Interviewer: The starting design is a 94-residue minibinder against a DUF6455 domain-containing protein from Stappiaceae.

Target: MNWMNKMNERAHLMGQMLETIGAMDPDARGKCLEGELRTAASRCMCCSHTRQCAKWLQENAAGATAPFADCPNAALFKEWMQN

Starting binder: SEEEKIRELIRLIRKIARELRRAIRRARRAKSEAELKDIALDLMVIKIKLKRLIRRAERLRRGRERLRRAIRRNYNRAQRALRRINRRIERLHN

Co-folded model of the target and the binder:
Amino acid sequence: MNWMNKMNERAHLMGQMLETIGAMDPDARGKCLEGELRTAASRCMCCSHTRQCAKWLQENAAGATAPFADCPNAALFKEWMQN
Amino acid sequence: SEEEKIRELIRLIRKIARELRRAIRRARRAKSEAELKDIALDLMVIKIKLKRLIRRAERLRRGRERLRRAIRRNYNRAQRALRRINRRIERLHN
Repeated sequence: MNWMNKMNERAHLMGQMLETIGAMDPDARGKCLEGELRTAASRCMCCSHTRQCAKWLQENAAGATAPFADCPNAALFKEWMQN
Repeated sequence: SEEEKIRELIRLIRKIARELRRAIRRARRAKSEAELKDIALDLMVIKIKLKRLIRRAERLRRGRERLRRAIRRNYNRAQRALRRINRRIERLHN
């Protein structure tokens, strides 16, 4: 098992998720909190849905109005998308 | 203004670079697998922050490439630190 490849894959998927739902660009309102980002990363490292996540991201490459439903961070990322 | 966006982006890059140096120093002193994995999680977060800054740099009218290069340098340094941590964890399992 290559733990390094797992870490790199999860970082990539999380970055893609944030881009797809429009949460990659913190605006002047500062909606994304630093501590929450670490929590999100930890959840992504433990996620059991990475294959389905990757497929969903490919299918939604143009953008989405909600995160992947089985994402362990779905509720958190929804908060980052709102005012 | 465009100048304010550039200054804020430079400020954020410098902040992340300090966090990265702190993580690297912590890794040199770390002795347990648990601490190494905790530091690796911090490095993962740093990589994600830097990818988010790439998107901001891409929207600039000026200075895109200079700022992208600075961000990439930090990203690569974080990646190298992660590779070193991975090798140390593998040794603990042998």

How does it sit?

Designer: The binder's second helix does most of the touching, laying L41, M44, V45 and I48 across target helices. Binder D38 and D42 form salt bridges with target R38, while the third helix covers target W3, M4 and M7. All structures and binding outcomes here are computed predictions, not laboratory measurements.

Interviewer: Each candidate is compared with the template, the best design so far. What do the swaps V45->T/R56->K do?

Designer: Predicted binding is about the same. Threonine, similar to valine in shape, still rests against target L37 and R38. Binder position 56 merely grazes a target loop with either side chain. The starting design stays the template.

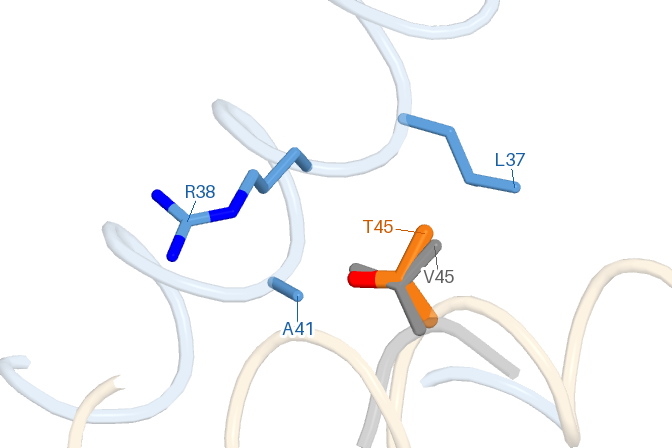
V45->T near target L37, R38 and A41, with the old side chain gray, the new one orange and target residues blue. Dashes in these pictures mark polar contacts in a single prediction; a bond that most other predictions lack is treated as absent in the text.

Interviewer: And I48->E/R59->L?

Designer: Predicted binding hardly changes, so neither is kept. The pose shifts, and binder position 48 trades contact with target M14 for a hydrogen bond to H12. Position 59 loses its salt bridge to target D25. Gains and losses may cancel.

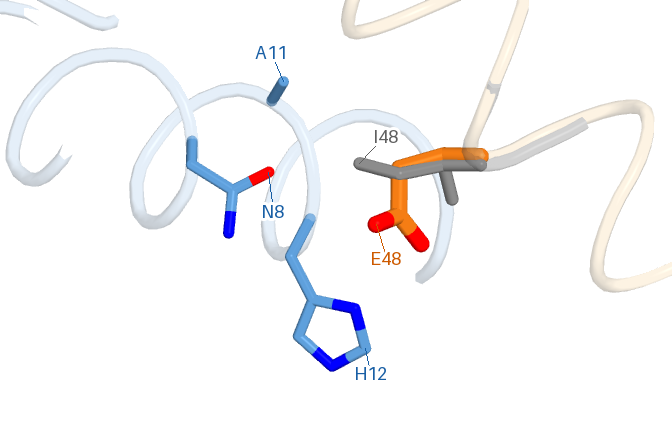
I48->E near target N8, A11 and H12, with the old binder laid onto the new pose.

Interviewer: What about M44->F/K51->R?

Designer: Predicted binding is stronger, and this becomes the template. Phenylalanine keeps methionine's contacts with target M7, R10, A11, A41 and M45 and adds M14, plausibly filling this largely hydrophobic pocket better. Where lysine only brushed the target, arginine hydrogen-bonds to H12, lies against G15 and pairs with E19. Either swap could be responsible.

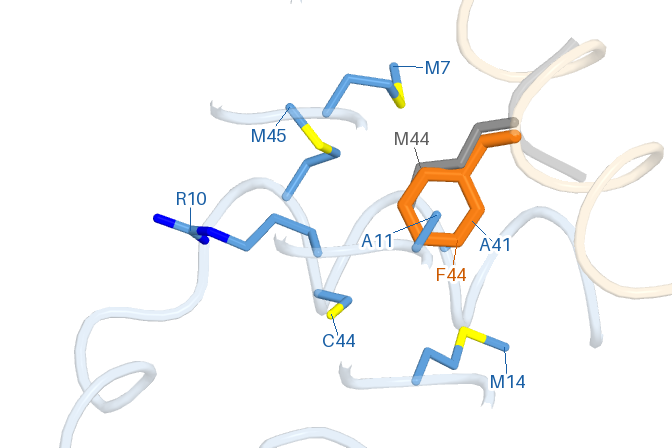
M44->F among target M7, A11, M14, A41 and M45.

Interviewer: How does K37->I/F44->Y fare?

Designer: Its predicted binding is much weaker. Binder position 37 touches target W3 either way. Tyrosine hydrogen-bonds to the backbone of target R10 but loses M7 and M45, suggesting that its hydroxyl seats the ring less well.

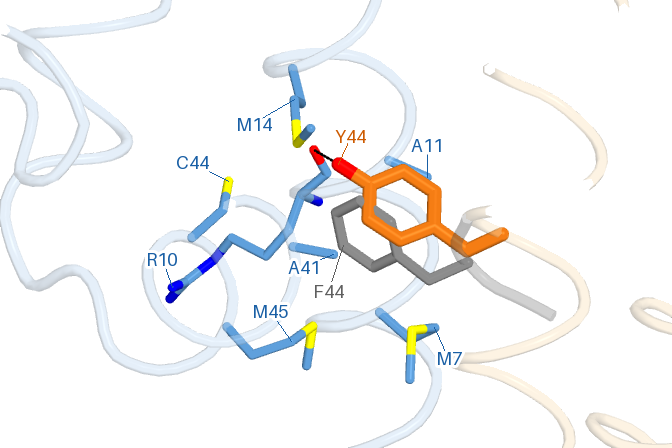
F44->Y among target M7, R10, M14 and M45.

Interviewer: And V45->E/K47->M?

Designer: That gives weaker predicted binding, although glutamate keeps valine's contacts and adds a salt bridge to target R38. Methionine touches target A11 in place of lysine's hydrogen bond to N8. Partly burying a charge at 45 may cost more than the bridge repays.

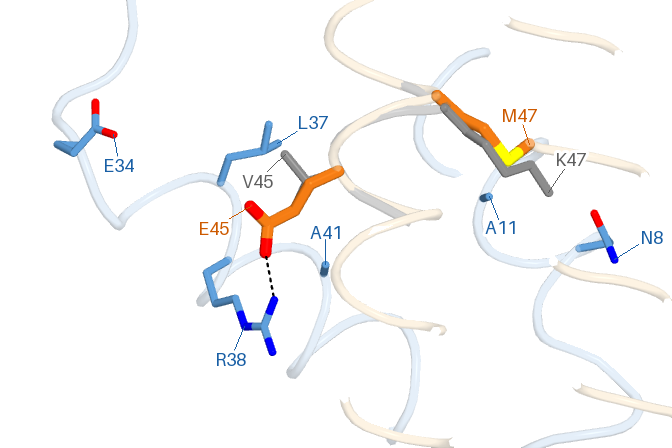
V45->E/K47->M near target N8, A11, L37 and R38.

Interviewer: What happens with L41->Q/F44->M/Q79->Y?

Designer: Predicted binding is far weaker. Binder position 41 loses target R38 and A41, keeping only S42, and methionine at 44 gives up target M14. On the third helix, position 79 loses its hydrogen bond to target N8. All three losses could contribute.

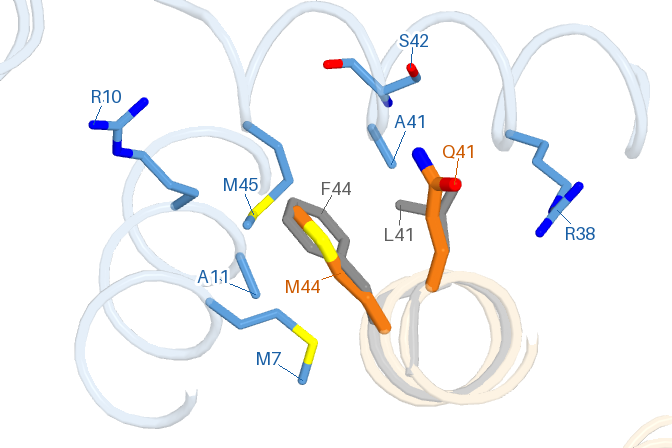
L41->Q/F44->M near target M7, R38, A41 and S42.

Interviewer: How about I16->V/K47->L/I54->M?

Designer: Predicted binding is essentially unchanged, and the template stays. Binder positions 16 and 54 have no steady hold on the target before or after. Leucine at 47 drops the hydrogen bond to target N8, so that bond looks dispensable.

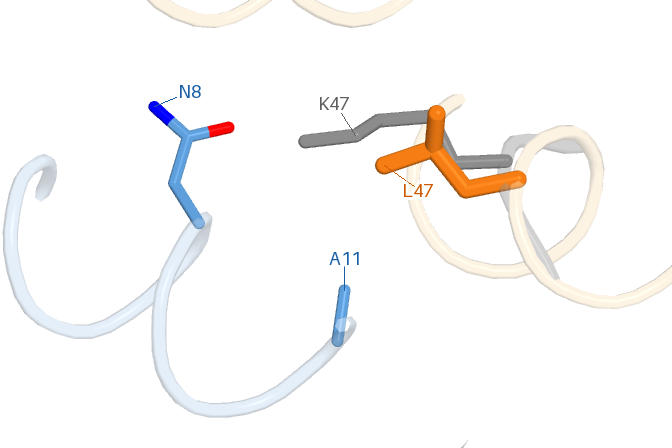
K47->L beside target N8 and A11.

Interviewer: And D42->M/F44->V?

Designer: This candidate has much weaker predicted binding. Methionine cannot make aspartate's salt bridge to target R38, and valine reaches only target M7 and A11, probably leaving much of the ring's pocket empty.

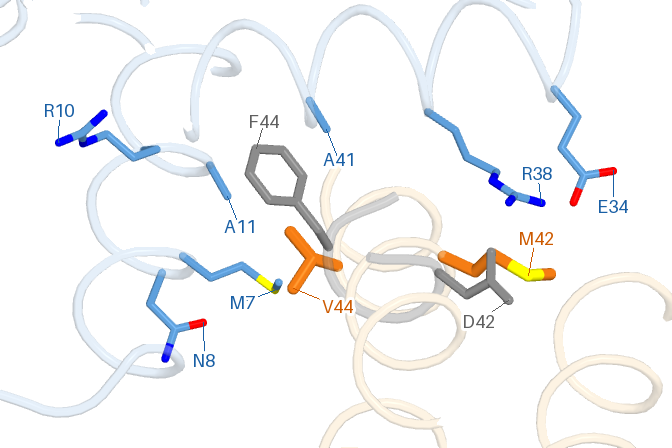
D42->M/F44->V near target M7, A11, E34 and R38.

Interviewer: What does V45->Y/R51->N do?

Designer: It makes predicted binding far weaker. Tyrosine leaves target R38 for M14 and L18, and the pose shifts, perhaps to accommodate its bulk. Binder L41 loses target R38 and S42, while the short, neutral asparagine keeps none of arginine's contacts.

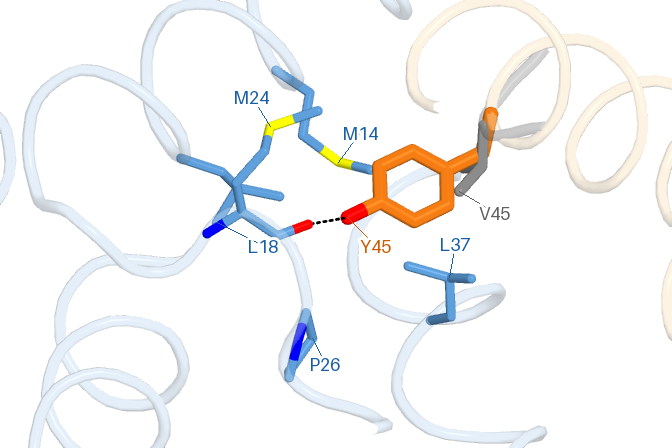
V45->Y near target M14, L18 and L37, with the old binder laid onto the new pose.

Interviewer: And A40->Q/L41->S?

Designer: Predicted binding is much weaker. Binder position 40 still meets target W3, but serine only skims target R38, where leucine covered R38, A41 and S42. Binder F44 also loses target M14. Lost hydrophobic surface at 41 is a likely cause, though added bulk at 40 may matter.

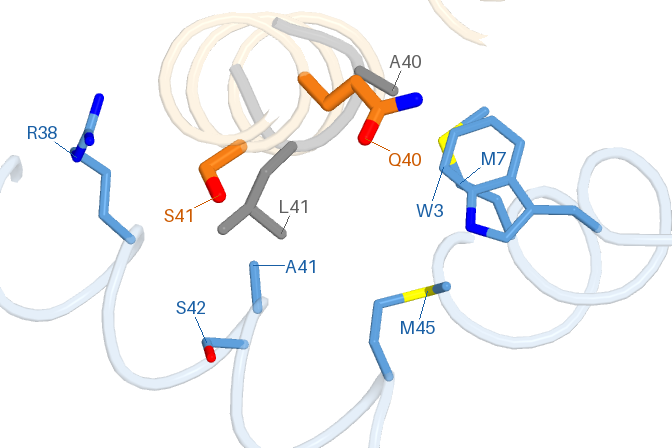
A40->Q/L41->S near target W3, R38, A41 and S42.

Interviewer: What comes of F44->W/V45->I/N86->I?

Designer: Predicted binding stays about level, so the template stands. Tryptophan and isoleucine reach the same target residues as F44 and V45, suggesting room for slightly larger relatives. Position 86 still touches target M4 but loses the hydrogen bond to its backbone.

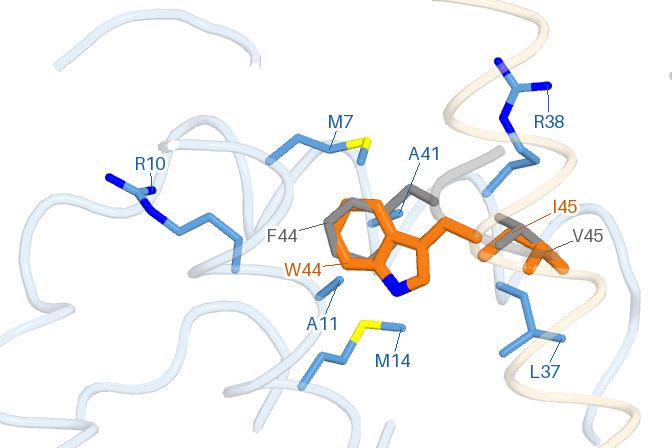
F44->W/V45->I near target M7, M14, L37 and R38.

Interviewer: And L41->A/F44->R?

Designer: Predicted binding is far weaker, and the binder's placement is too uncertain to read contacts from. Shrinking one central hydrophobic residue and putting a charge in place of another presumably undermines the core of the interface.

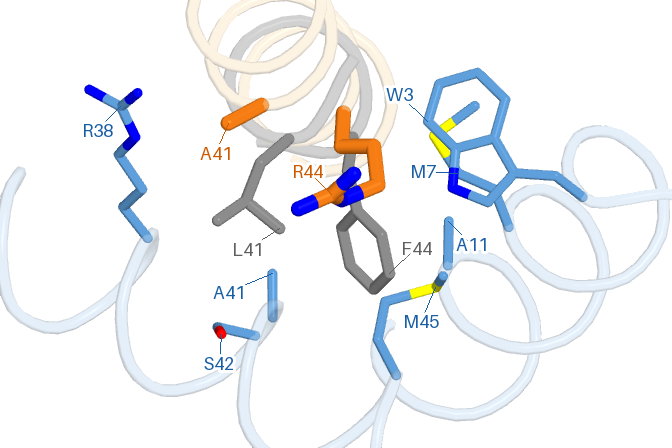
L41->A/F44->R with target M7, A11, R38 and M45.

Interviewer: What about R52->K/R55->H/Q79->R?

Designer: Predicted binding is stronger, and all three enter the template. Lysine stays against target M24 but loses arginine's backbone hydrogen bond there and its contact with P26. Histidine exchanges a salt bridge to target E19 for contact with M24. Position 79, already hydrogen-bonded to target N8, now makes a backbone bond and lies against it. These mixed changes don't clearly explain the gain.

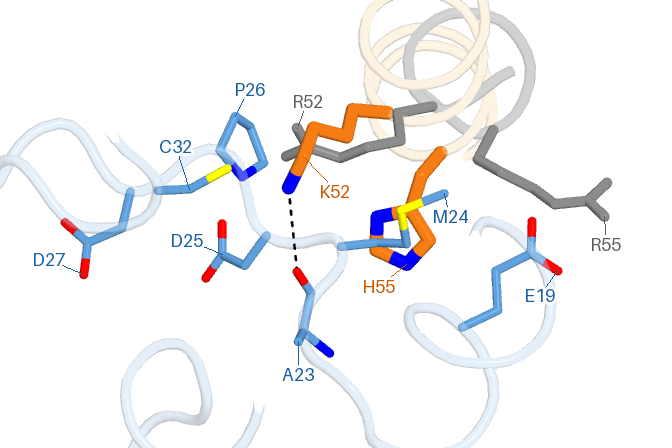
R52->K/R55->H near target E19, M24 and P26.

Interviewer: How does D42->S/F44->H/K49->L do?

Designer: Its predicted binding is much weaker, with a different pose. The salt bridges from binder 42 and 49 to target R38 and E34 disappear, and leucine meets target M24 instead. Histidine, smaller and more polar than phenylalanine, retains only target A11.

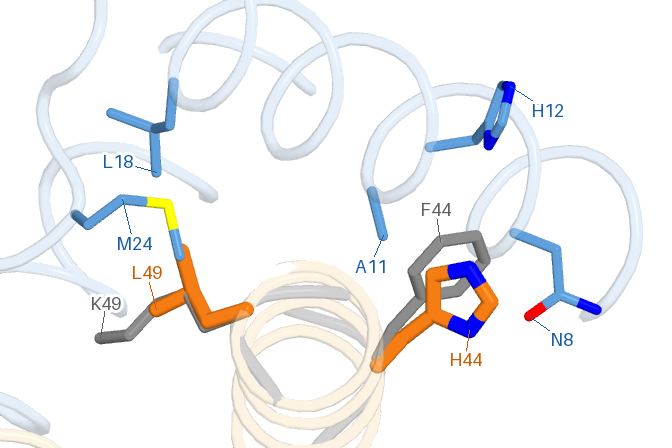
F44->H/K49->L near target A11 and M24, with the old binder laid onto the new pose.

Interviewer: And F44->I/V45->F?

Designer: Far weaker predicted binding results. In a shifted pose, isoleucine meets only target M7 and N8, while phenylalanine at 45 keeps target L37 but trades R38 for L18. A ring next door apparently cannot replace the ring at 44.

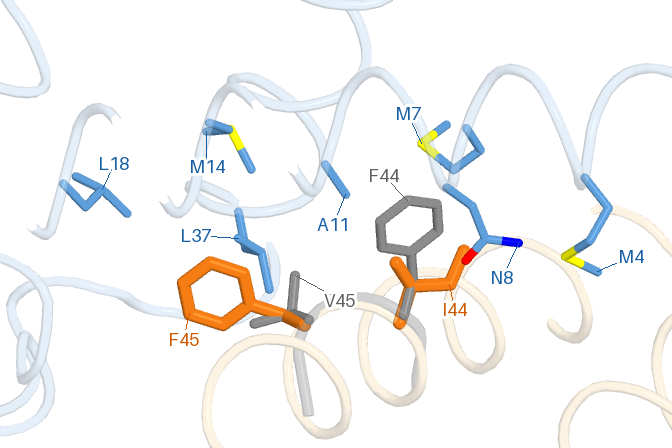
F44->I/V45->F near target M7, N8, L18 and L37, with the old binder laid onto the new pose.

Interviewer: What does V45->A/N86->Q give?

Designer: Predicted binding is weaker. Alanine keeps target L37 but no longer reaches R38, and glutamine keeps target M4 but loses M7. Binder R51 also stops hydrogen-bonding to target H12. Alanine may simply be too small here.

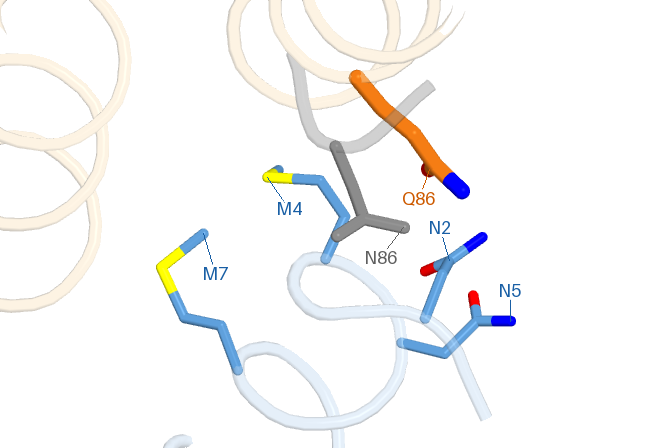
N86->Q near target N2, M4 and M7.

Interviewer: And A40->G/N86->Q?

Designer: Predicted binding is stronger, making this the template. Glycine only grazes target M7, which alanine rested against. Glutamine leaves M7 but touches target N2 and M4 and hydrogen-bonds to the backbone of W3 and M4. Since the same glutamine appears in the previous, weaker candidate, its partner swap matters. Glycine may let the helices settle closer, but neither swap is tested alone.

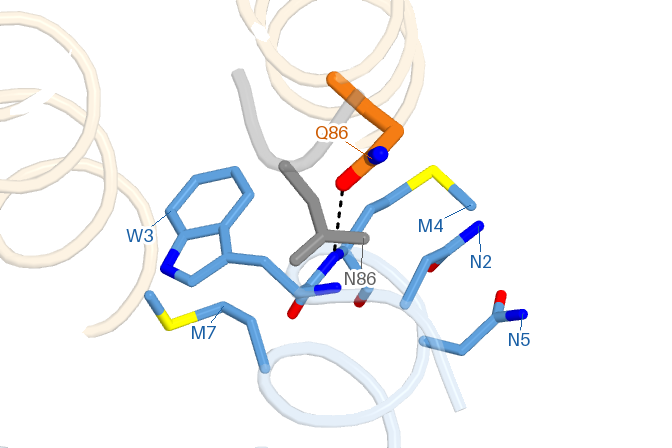
N86->Q near target N2, W3 and M4.

Interviewer: Which design comes out best overall?

Designer: That one, carrying A40->G/M44->F/K51->R/R52->K/R55->H/Q79->R/N86->Q. Its predicted binding is far stronger than the starting design's, and its interface is modelled with confidence.

Final binder: SEEEKIRELIRLIRKIARELRRAIRRARRAKSEAELKDIGLDLFVIKIKLRKLIHRAERLRRGRERLRRAIRRNYNRARRALRRIQRRIERLHN

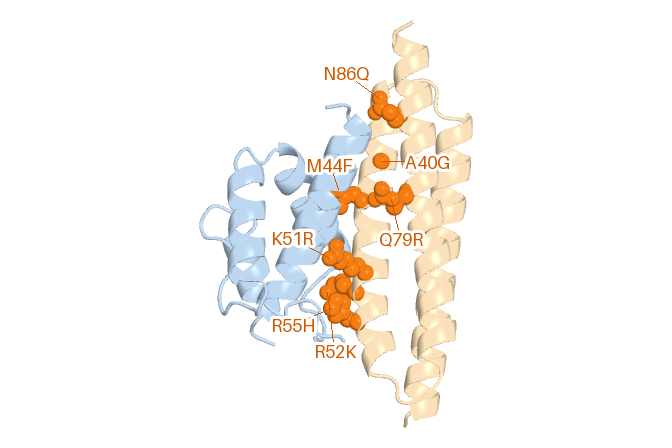
The final complex, with the target pale blue, the binder pale orange and side chains that differ from the start as orange spheres.

Interviewer: So what does this target want from a binder?

Designer: The predictions favor a hydrophobic center on the binder's second helix. Position 44 suits phenylalanine, with tryptophan tolerated, in the pocket lined by target M7, M14 and M45. Beside it they favor leucine at 41 and a modest branched side chain at 45: valine, threonine or isoleucine.

Around that center, the favored design pairs binder D38 and D42 with target R38, binder K49 with target E34, and binder R51 with target E19. Binder K52 and H55 cover target M24, and Q86, accompanied by glycine at 40, bonds to the target's backbone at W3 and M4. Positions 47, 48 and 59 look more forgiving.

The predictions argue against small, branched, polar or charged residues at 44, even tyrosine. They also disfavor small or polar residues at 41, removing the acid at 42, and a ring, glutamate or alanine at 45. Because every candidate combines swaps, these preferences remain inferences.